# Fitting an antibody to a helix-hairpin-helix domain

The antibody in this run covered a charged, largely polar surface: a helix carrying alanines and a lysine, a glycine-rich loop beyond it, and a neighboring stretch with two glutamates. That surface belongs to a helix-hairpin-helix DNA-binding motif class 1 domain-containing protein from Psychrosphaera haliotis, possibly just one domain of it.

Target sequence: MKSSVQNTKLDVNAATAEQLVSIKGIGPSKAAAIIKYRNEIGGFTSIEELVEVKGIGQKALANLKLFLKV

Starting antibody Fv: VH: EVQLVESGGALVQPGRSLRLSCAASGFTFSSSAMHWVRQAPGKGLEWVSGIGRKGTYQGYADSVKGRFTISRDNAKNSLYLQVNSLRAEDTALYYCVKVEVERRGGERITFPFAYWGQGTLVTVSS VL: DIVMTQFPLSLPVTPGEPASISCRSSQSLRFSDGENSLDWYLQKPGQSPQLLIYLVSNRASGVPDRFSGSGSGTDFTLKISRVEAEDVGVYYCMQNLYGITFGQGTRLEIK

A model of the two together, with the target as the first chain:
């Protein structure tokens, strides 16, 4: 059983905290950090920019790319 | 030198619309998030709206949602605020504000309201 | 929504004496990394606001040593060790952890 792949990614610039925490590896603290960064910088310009969020490194980024898009 | 010059403020009747503009120079406009902050005469500061570097991420204060639209034209180094259905409580000096990001020791520091223009006055009076 | 409350709202000070301005938030501004998202701005008469202190205690470029900030959680303080005539204006605290909210302002004036 396969789900649709290309249209299931969550837009990191539009996502709510609740939507973000639904992603494995994103708890409330990391969701808050993503939203804080987004508000301060004025959104993400690429998915790779997620490493600029405190608590997100290259290893976490590799996983998050599977679920998030810009 | 960062320069932010607002224009478009006027005296208008309630229910009318205005388009506020901010001409930016002295920095790479497309690399900075921007805000509008307003100040009613004799009153404090109120954040109105913010916009991301590409213009696709936008935020609004509850008091202006549905009436105000922020936009930017990166080719013209310009920030805009369309202010519709104006009310007496929208009377204020409207500031264009630039976000600044600095790197220090590999750490990024963000200053949300680093540079401010002189403001453009909107007066809503019957 | 978060409320930022400043006190006093009016602060007359004799030149050369210290001044203290308090800012209280309705919710903790302490982020998960321990950092508190609280800045201070000064609006001098007839001028646009300017950044004084960022992230509680860090002076912005060009801000004199007589300005200092402290606090955490919900209670924050801006201190001026020795008030000078150029310090006259309205001081605002601002939080940007939960949206963006300014305090009502504290008007500092020379008496």
């Amino acid at each position: 059983m396969k789900s649709s792949v290309q249209n299931t990614k969550l837009d990191v610039n539009a996502a709510t905290a609740e939507q973000l925490v639904s992603i494995k590896g994103i708890g409330p603290s990391k969701a808050a950090a993503i939203i804080k960064y987004r508000n301060e910088i004025g959104g993400f310009t690429s998915i790779e920019e997620l490493v600029e969020v405190k608590g997100i490194g290259q290893k976490a980024l590799a996983n998050l790319k599977l679920f998030l898009k810009v | 030198e960062v320069q932010l010059v607002e224009s478009g403020g006027a005296l208008v009747q309630p229910g009318r619309s205005l388009r506020l503009s901010c001409a930016a120079s002295g920095f790479t406009f497309s690399s900075s998030a921007m805000h509008w902050v307003r100040q009613a005469p004799g009153k404090g500061l109120e954040w109105v709206s913010g916009i991301g570097r590409k213009g696709t991420y936008q935020g609004y204060a509850d008091s202006v949602k549905g009436r105000f639209t922020i936009s930017r034209d990166n080719a013209k180094n310009s920030l805009y605020l369309q202010v519709n259905s104006l009310r007496a409580e929208d009377t204020a000096l409207y500031y264009c504000v630039k976000v600044e990001v600095e790197r220090r020791g590999g750490e990024r520091i963000t200053f949300p309201f680093a540079y401010w223009g002189q403001g453009t006055l909107v007066t809503v009076s019957s | 929504d978060i409320v930022m409350t400043q006190f006093p709202l009016s602060l007359p000070v004799t030149p050369g004496e210290p001044a203290s301005i308090s800012c209280r938030s309705s919710q903790s501004l302490r982020f998960s990394d321990g950092e508190n998202s609280l800045d201070w701005y000064l609006q001098k008469p007839g001028q646009s606001p300017q950044l004084l202190i960022y992230l509680v205690s860090n002076r912005a470029s060009g801000v004199p040593d007589r300005f200092s900030g402290s606090g955490s959680g919900t209670d924050f303080t801006l201190k001026i060790s020795r008030v000078e005539a150029e310090d006259v204006g309205v001081y605002y605290c601002m939080q940007n952890l939960y949206g963006i909210t300014f305090g009502q302002g504290t008007r500092l004036e020379i008496k």

Every structure and every statement about binding here was predicted by computer, not measured. Numbering runs sequentially along each chain, without a standard antibody scheme. A script chose the mutations, and each candidate was compared with the parent, the best design up to that point.

## 1. Heavy-chain R103D

R103D was predicted to weaken binding. This CDR-H3 arginine had formed a salt bridge with target E52, and the mutant could not be placed reliably. Aspartate put a negative charge where a positive one had met the glutamate, so repulsion was a plausible contributor.

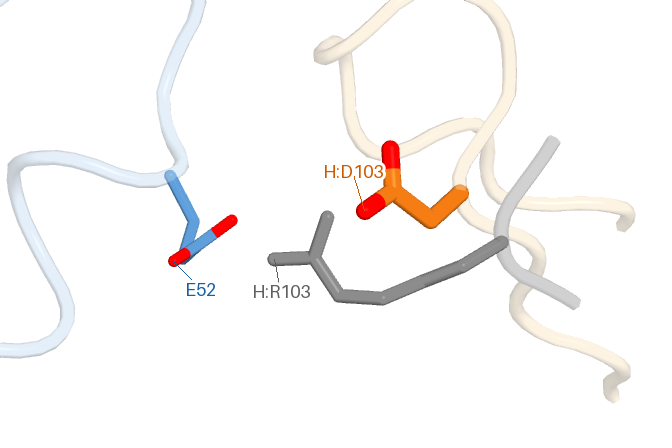
Heavy-chain R103D near target E52, with the old side chain in gray, the new one in orange and the target in blue. Each close-up shows one of several predicted models, with close polar atoms joined by dashes; only those that persist from model to model count as bonds in the text.

## 2. Heavy-chain R103T

Predicted binding was also weaker with R103T, and no dependable complex emerged. Threonine is neutral, so repulsion could not explain both results. More likely, both replacements lacked the reach and positive charge to pair with target E52.

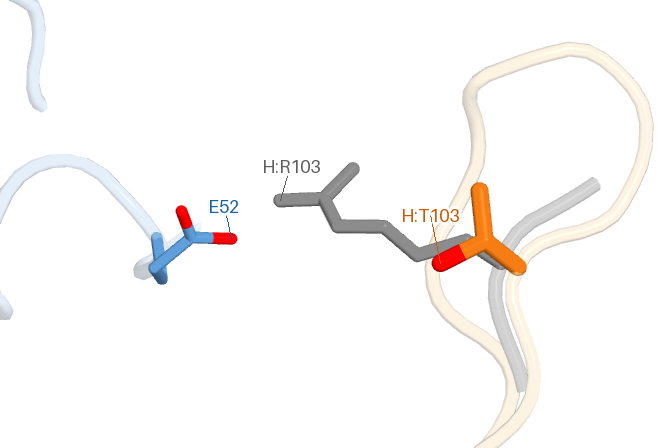
Heavy-chain R103T and target E52, with the variant overlaid on the parent's pose.

## 3. Heavy-chain V99L + light-chain N96S

Together, V99L + N96S were predicted to weaken binding. The original residues, in CDR-H3 and CDR-L3 respectively, had only grazed target E40, and the candidate's orientation was uncertain. Such faint contacts explained little, and neither mutation could be blamed individually.

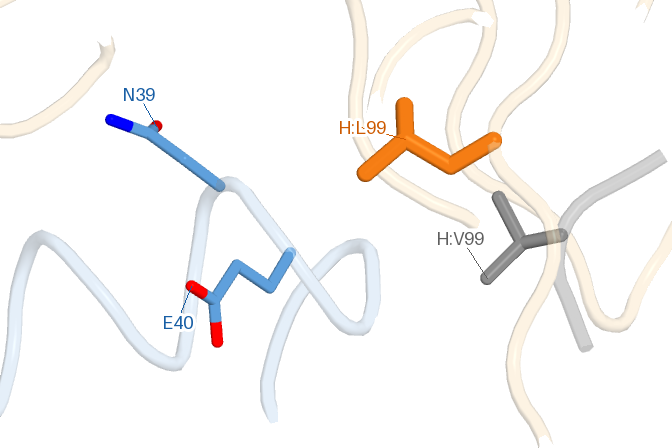
Heavy-chain V99L beside target N39 and E40.

## 4. Heavy-chain V99E

V99E gave weaker predicted binding. Valine had sat at the edge of target E40, and the replacement yielded no trustworthy pose. A larger, acidic side chain may have crowded this spot or repelled the target's glutamate.

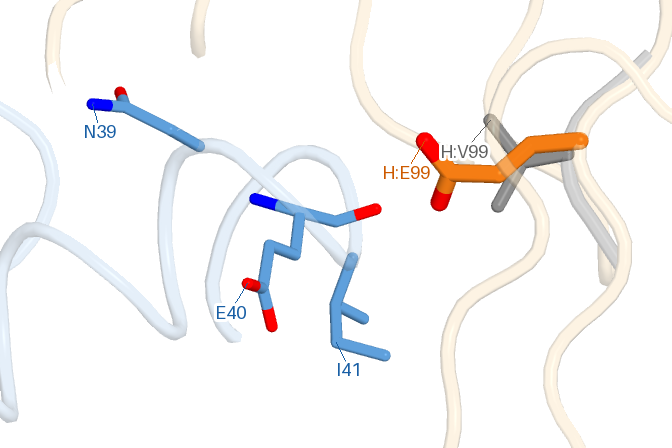
Heavy-chain V99E with target N39, E40 and I41, overlaid on the parent's pose.

## 5. Heavy-chain R108P

R108P was predicted to weaken binding. In CDR-H3, R108 had rested against target Y37, hydrogen-bonded to the backbone of target E52 and formed a salt bridge with its side chain. Proline has neither the charge nor the hydrogen-bond donors for that role, and the mutant's placement was unresolved.

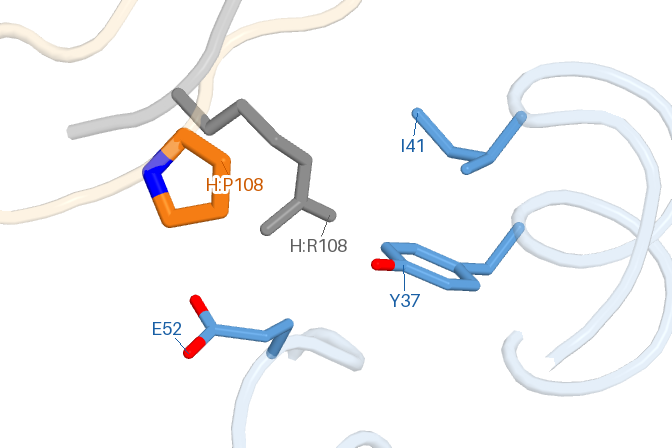
Heavy-chain R108P near target Y37, I41 and E52.

## 6. Heavy-chain R108G

With R108G, predicted binding was again weaker, and the antibody found no convincing position. Since flexible glycine and rigid proline both lost ground, the likelier cause was the missing arginine and its contacts with target Y37 and E52.

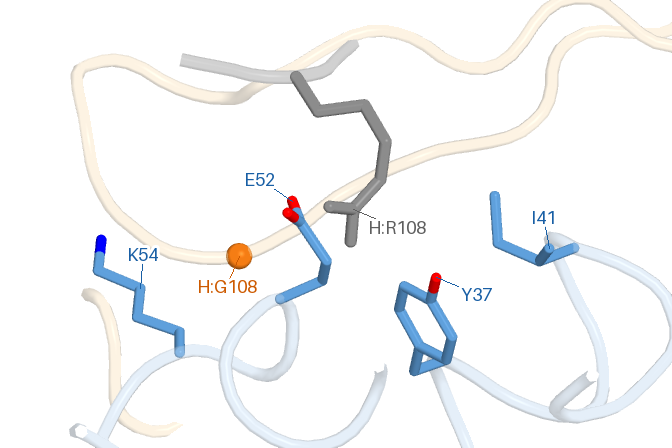
Heavy-chain R108G with target Y37, I41, E52 and K54, overlaid on the parent's pose.

## 7. Heavy-chain Y57G

Y57G was predicted to weaken binding. The CDR-H2 tyrosine had lain against target R38, G42 and G43 and hydrogen-bonded to target N39. No reliable arrangement was found with glycine, which may have loosened the loop while leaving no side chain to meet the target.

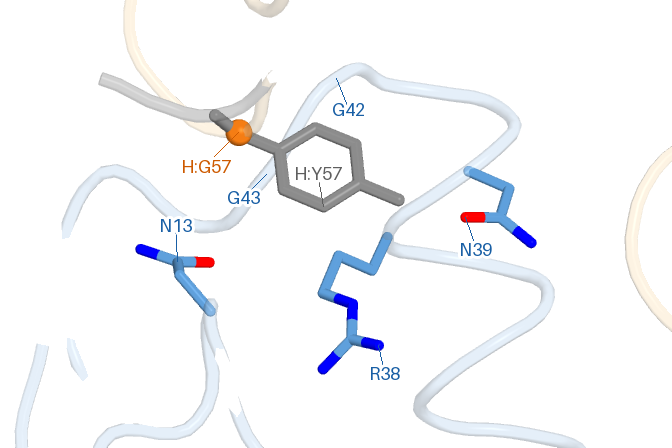
Heavy-chain Y57G among target N13, R38, N39, G42 and G43.

## 8. Heavy-chain Y57N

Y57N was predicted to strengthen binding, and this candidate became the parent. Asparagine gave up the tyrosine's contacts and rested against target N13 instead.

Elsewhere, heavy-chain A33 met target I41, and light-chain S37 hydrogen-bonded to target K36. Light-chain D33 lost its contacts with target K54, while light-chain E35 took over the salt bridge. The smaller polar residue may have let the whole antibody settle differently.

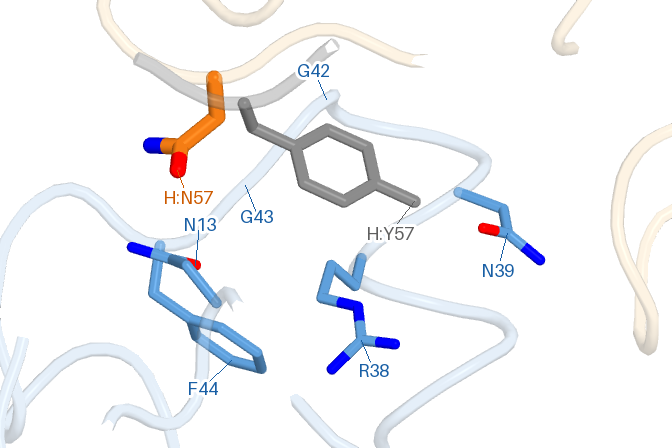
Heavy-chain Y57N among target N13, R38, N39, G42, G43 and F44.

## 9. Heavy-chain E107D + light-chain F31R

Predicted binding was far weaker with E107D + F31R. E107 in CDR-H3 had just brushed target K54, while F31 in CDR-L1 had packed against target A33 and K36. The mutant could not be positioned with confidence. Replacing a ring with a positive charge beside a lysine looked unfavorable, though the shortened acid could also have contributed.

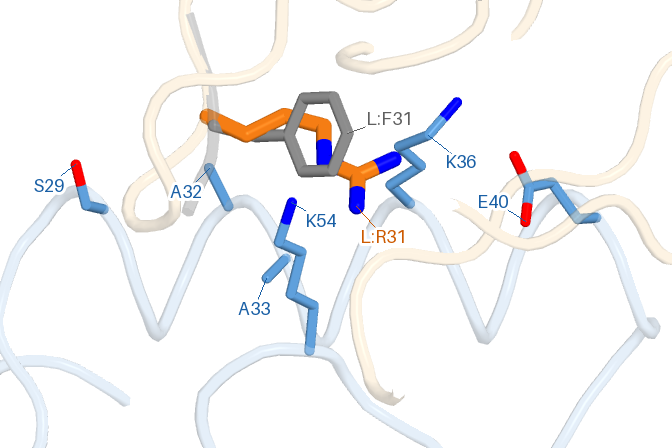
Light-chain F31R near target A32, A33 and K36, overlaid on the parent's pose.

## 10. Heavy-chain R53G

R53G was predicted to weaken binding sharply. In this parent, the CDR-H2 arginine had made a hydrogen bond to target T45 and a salt bridge to target E49. Glycine left the complex poorly defined. The cost may have come from the lost contacts, lost bulk or a more flexible loop.

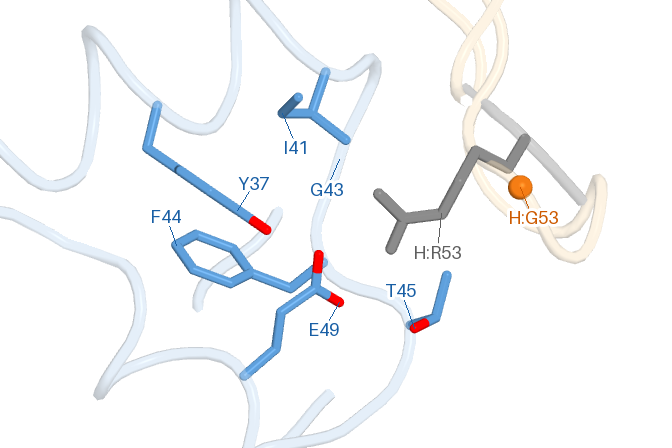
Heavy-chain R53G near target I41, T45 and E49.

## 11. Light-chain Y98S

Y98S led to weaker predicted binding, with no well-defined pose. This CDR-L3 tyrosine had made no consistent contact with the target, so the contacts did not explain the result.

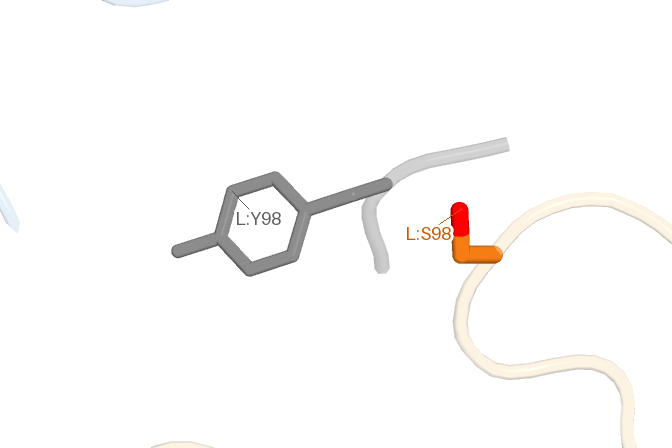
Light-chain Y98S, with no target residue close enough to be drawn.

## 12. Heavy-chain G52H + light-chain F31Y

Predicted binding was far stronger with G52H + F31Y, and both mutations were carried forward. G52 in CDR-H2 had offered only a backbone hydrogen bond to target G42. Histidine packed against target I41 and T45 and hydrogen-bonded to target E49, while heavy-chain Q58 picked up a backbone bond to target G42.

On the light chain, tyrosine kept phenylalanine's packing on target A33 and K36 and added target A32. Both rings plausibly improved the fit, but their contributions were not separated.

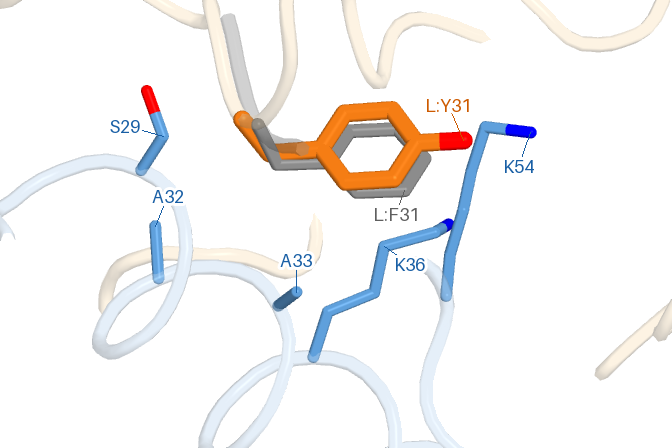
Light-chain F31Y beside target A32, A33 and K36.

## 13. Light-chain N96T

N96T was predicted to strengthen binding and gave the next parent. Like the asparagine in its parent, threonine hydrogen-bonded to target K36 and E40, made a backbone hydrogen bond with target N39 and packed against target E40. The unchanged contacts left the gain unexplained, although a branched side chain might have steadied CDR-L3.

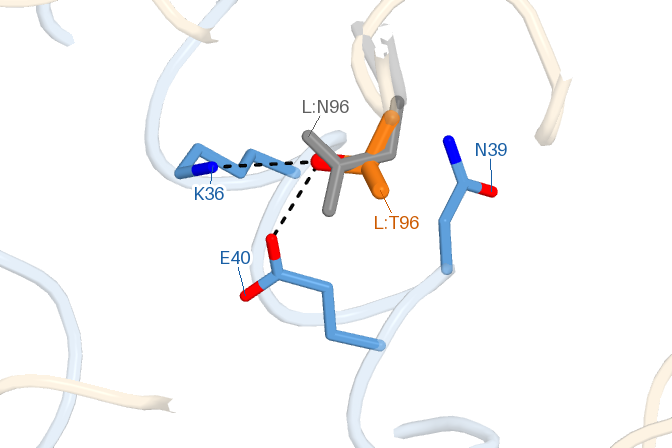
Light-chain N96T with target K36, N39 and E40.

## 14. Heavy-chain T56I + R108D

T56I + R108D was predicted to weaken binding greatly. In CDR-H2, isoleucine only skimmed target T45, as threonine had. R108 had packed against target Y37 and E52 and formed a salt bridge with the latter, whereas aspartate held no steady contact.

Heavy-chain R103 also lost its bridge to target E52. New contacts from heavy-chain R53 to target E49 and heavy-chain N57 to target G43 apparently did not compensate. The charge reversal was the likelier cause, given the earlier R108 mutations, but it was not tested alone.

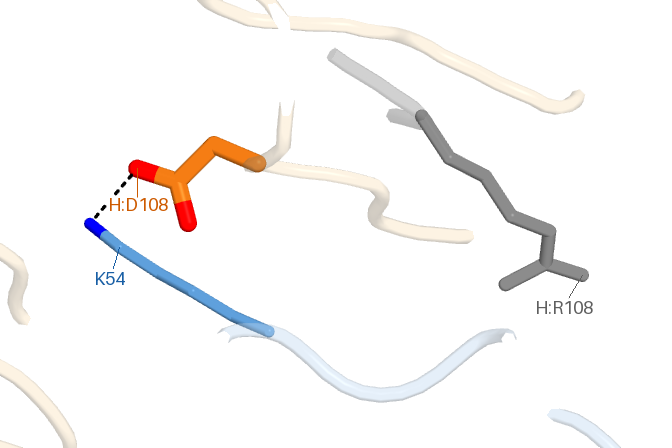
Heavy-chain R108D near target K54, with the parent overlaid on the new pose.

## 15. Heavy-chain R53Y + light-chain A60F

R53Y + A60F left predicted binding about the same, and the parent was retained. By now R53 had no steady target contact, and tyrosine only grazed target E49. Light-chain position 60, in CDR-L2, made no lasting contact as either residue, while heavy-chain H52 gained packing against target I41. Arginine at heavy-chain position 53 thus seemed dispensable in this parent, at least when another bulky residue replaced it.

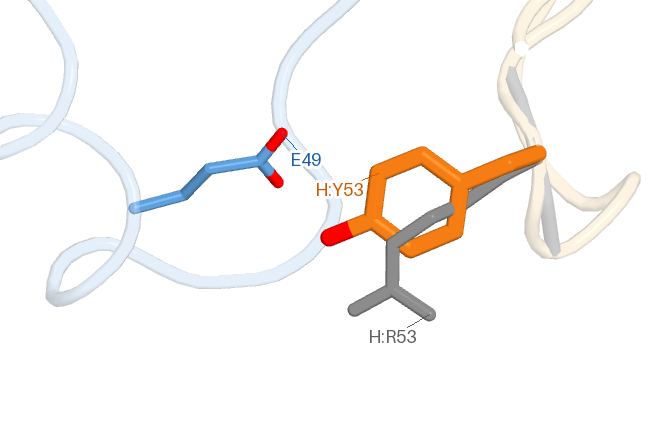
Heavy-chain R53Y beside target E49.

## The resulting design

Candidate 13 was the best overall, carrying heavy-chain G52H + Y57N and light-chain F31Y + N96T. Its predicted binding was far stronger than the starting antibody's, and its interface was modelled with confidence.

Final sequence: VH: EVQLVESGGALVQPGRSLRLSCAASGFTFSSSAMHWVRQAPGKGLEWVSGIHRKGTNQGYADSVKGRFTISRDNAKNSLYLQVNSLRAEDTALYYCVKVEVERRGGERITFPFAYWGQGTLVTVSS VL: DIVMTQFPLSLPVTPGEPASISCRSSQSLRYSDGENSLDWYLQKPGQSPQLLIYLVSNRASGVPDRFSGSGSGTDFTLKISRVEAEDVGVYYCMQTLYGITFGQGTRLEIK

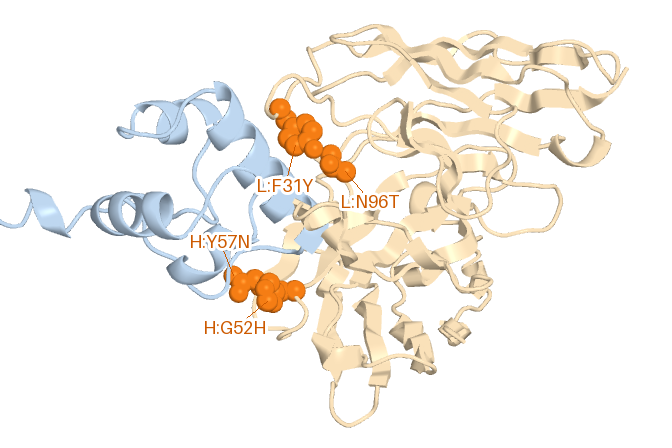
The final complex, with the target in pale blue, the antibody in pale orange and the mutated side chains as orange spheres.

## What this target wants

The predictions favored long, positive side chains at heavy-chain R103 and R108, both paired with target E52. Target K54 took the opposite charge, from heavy-chain E107 and light-chain E35, although neither was tested alone.

Along the target helix, the favored design laid an aromatic ring, light-chain Y31, against A32, A33 and K36. Small, polar light-chain T96 hydrogen-bonded to target K36, N39 and E40. At the following loop, heavy-chain H52 combined packing on target T45 with hydrogen bonds to target I41 and E49. Asparagine was preferred at heavy-chain position 57, despite having no steady contact in the final model.

The predictions argued against replacing either CDR-H3 arginine facing target E52, putting glycine at heavy-chain 53 or 57, placing glutamate at heavy-chain 99, or shrinking light-chain Y98 to serine. Arginine at light-chain 31 was also suspect, though it was only tried in a pair.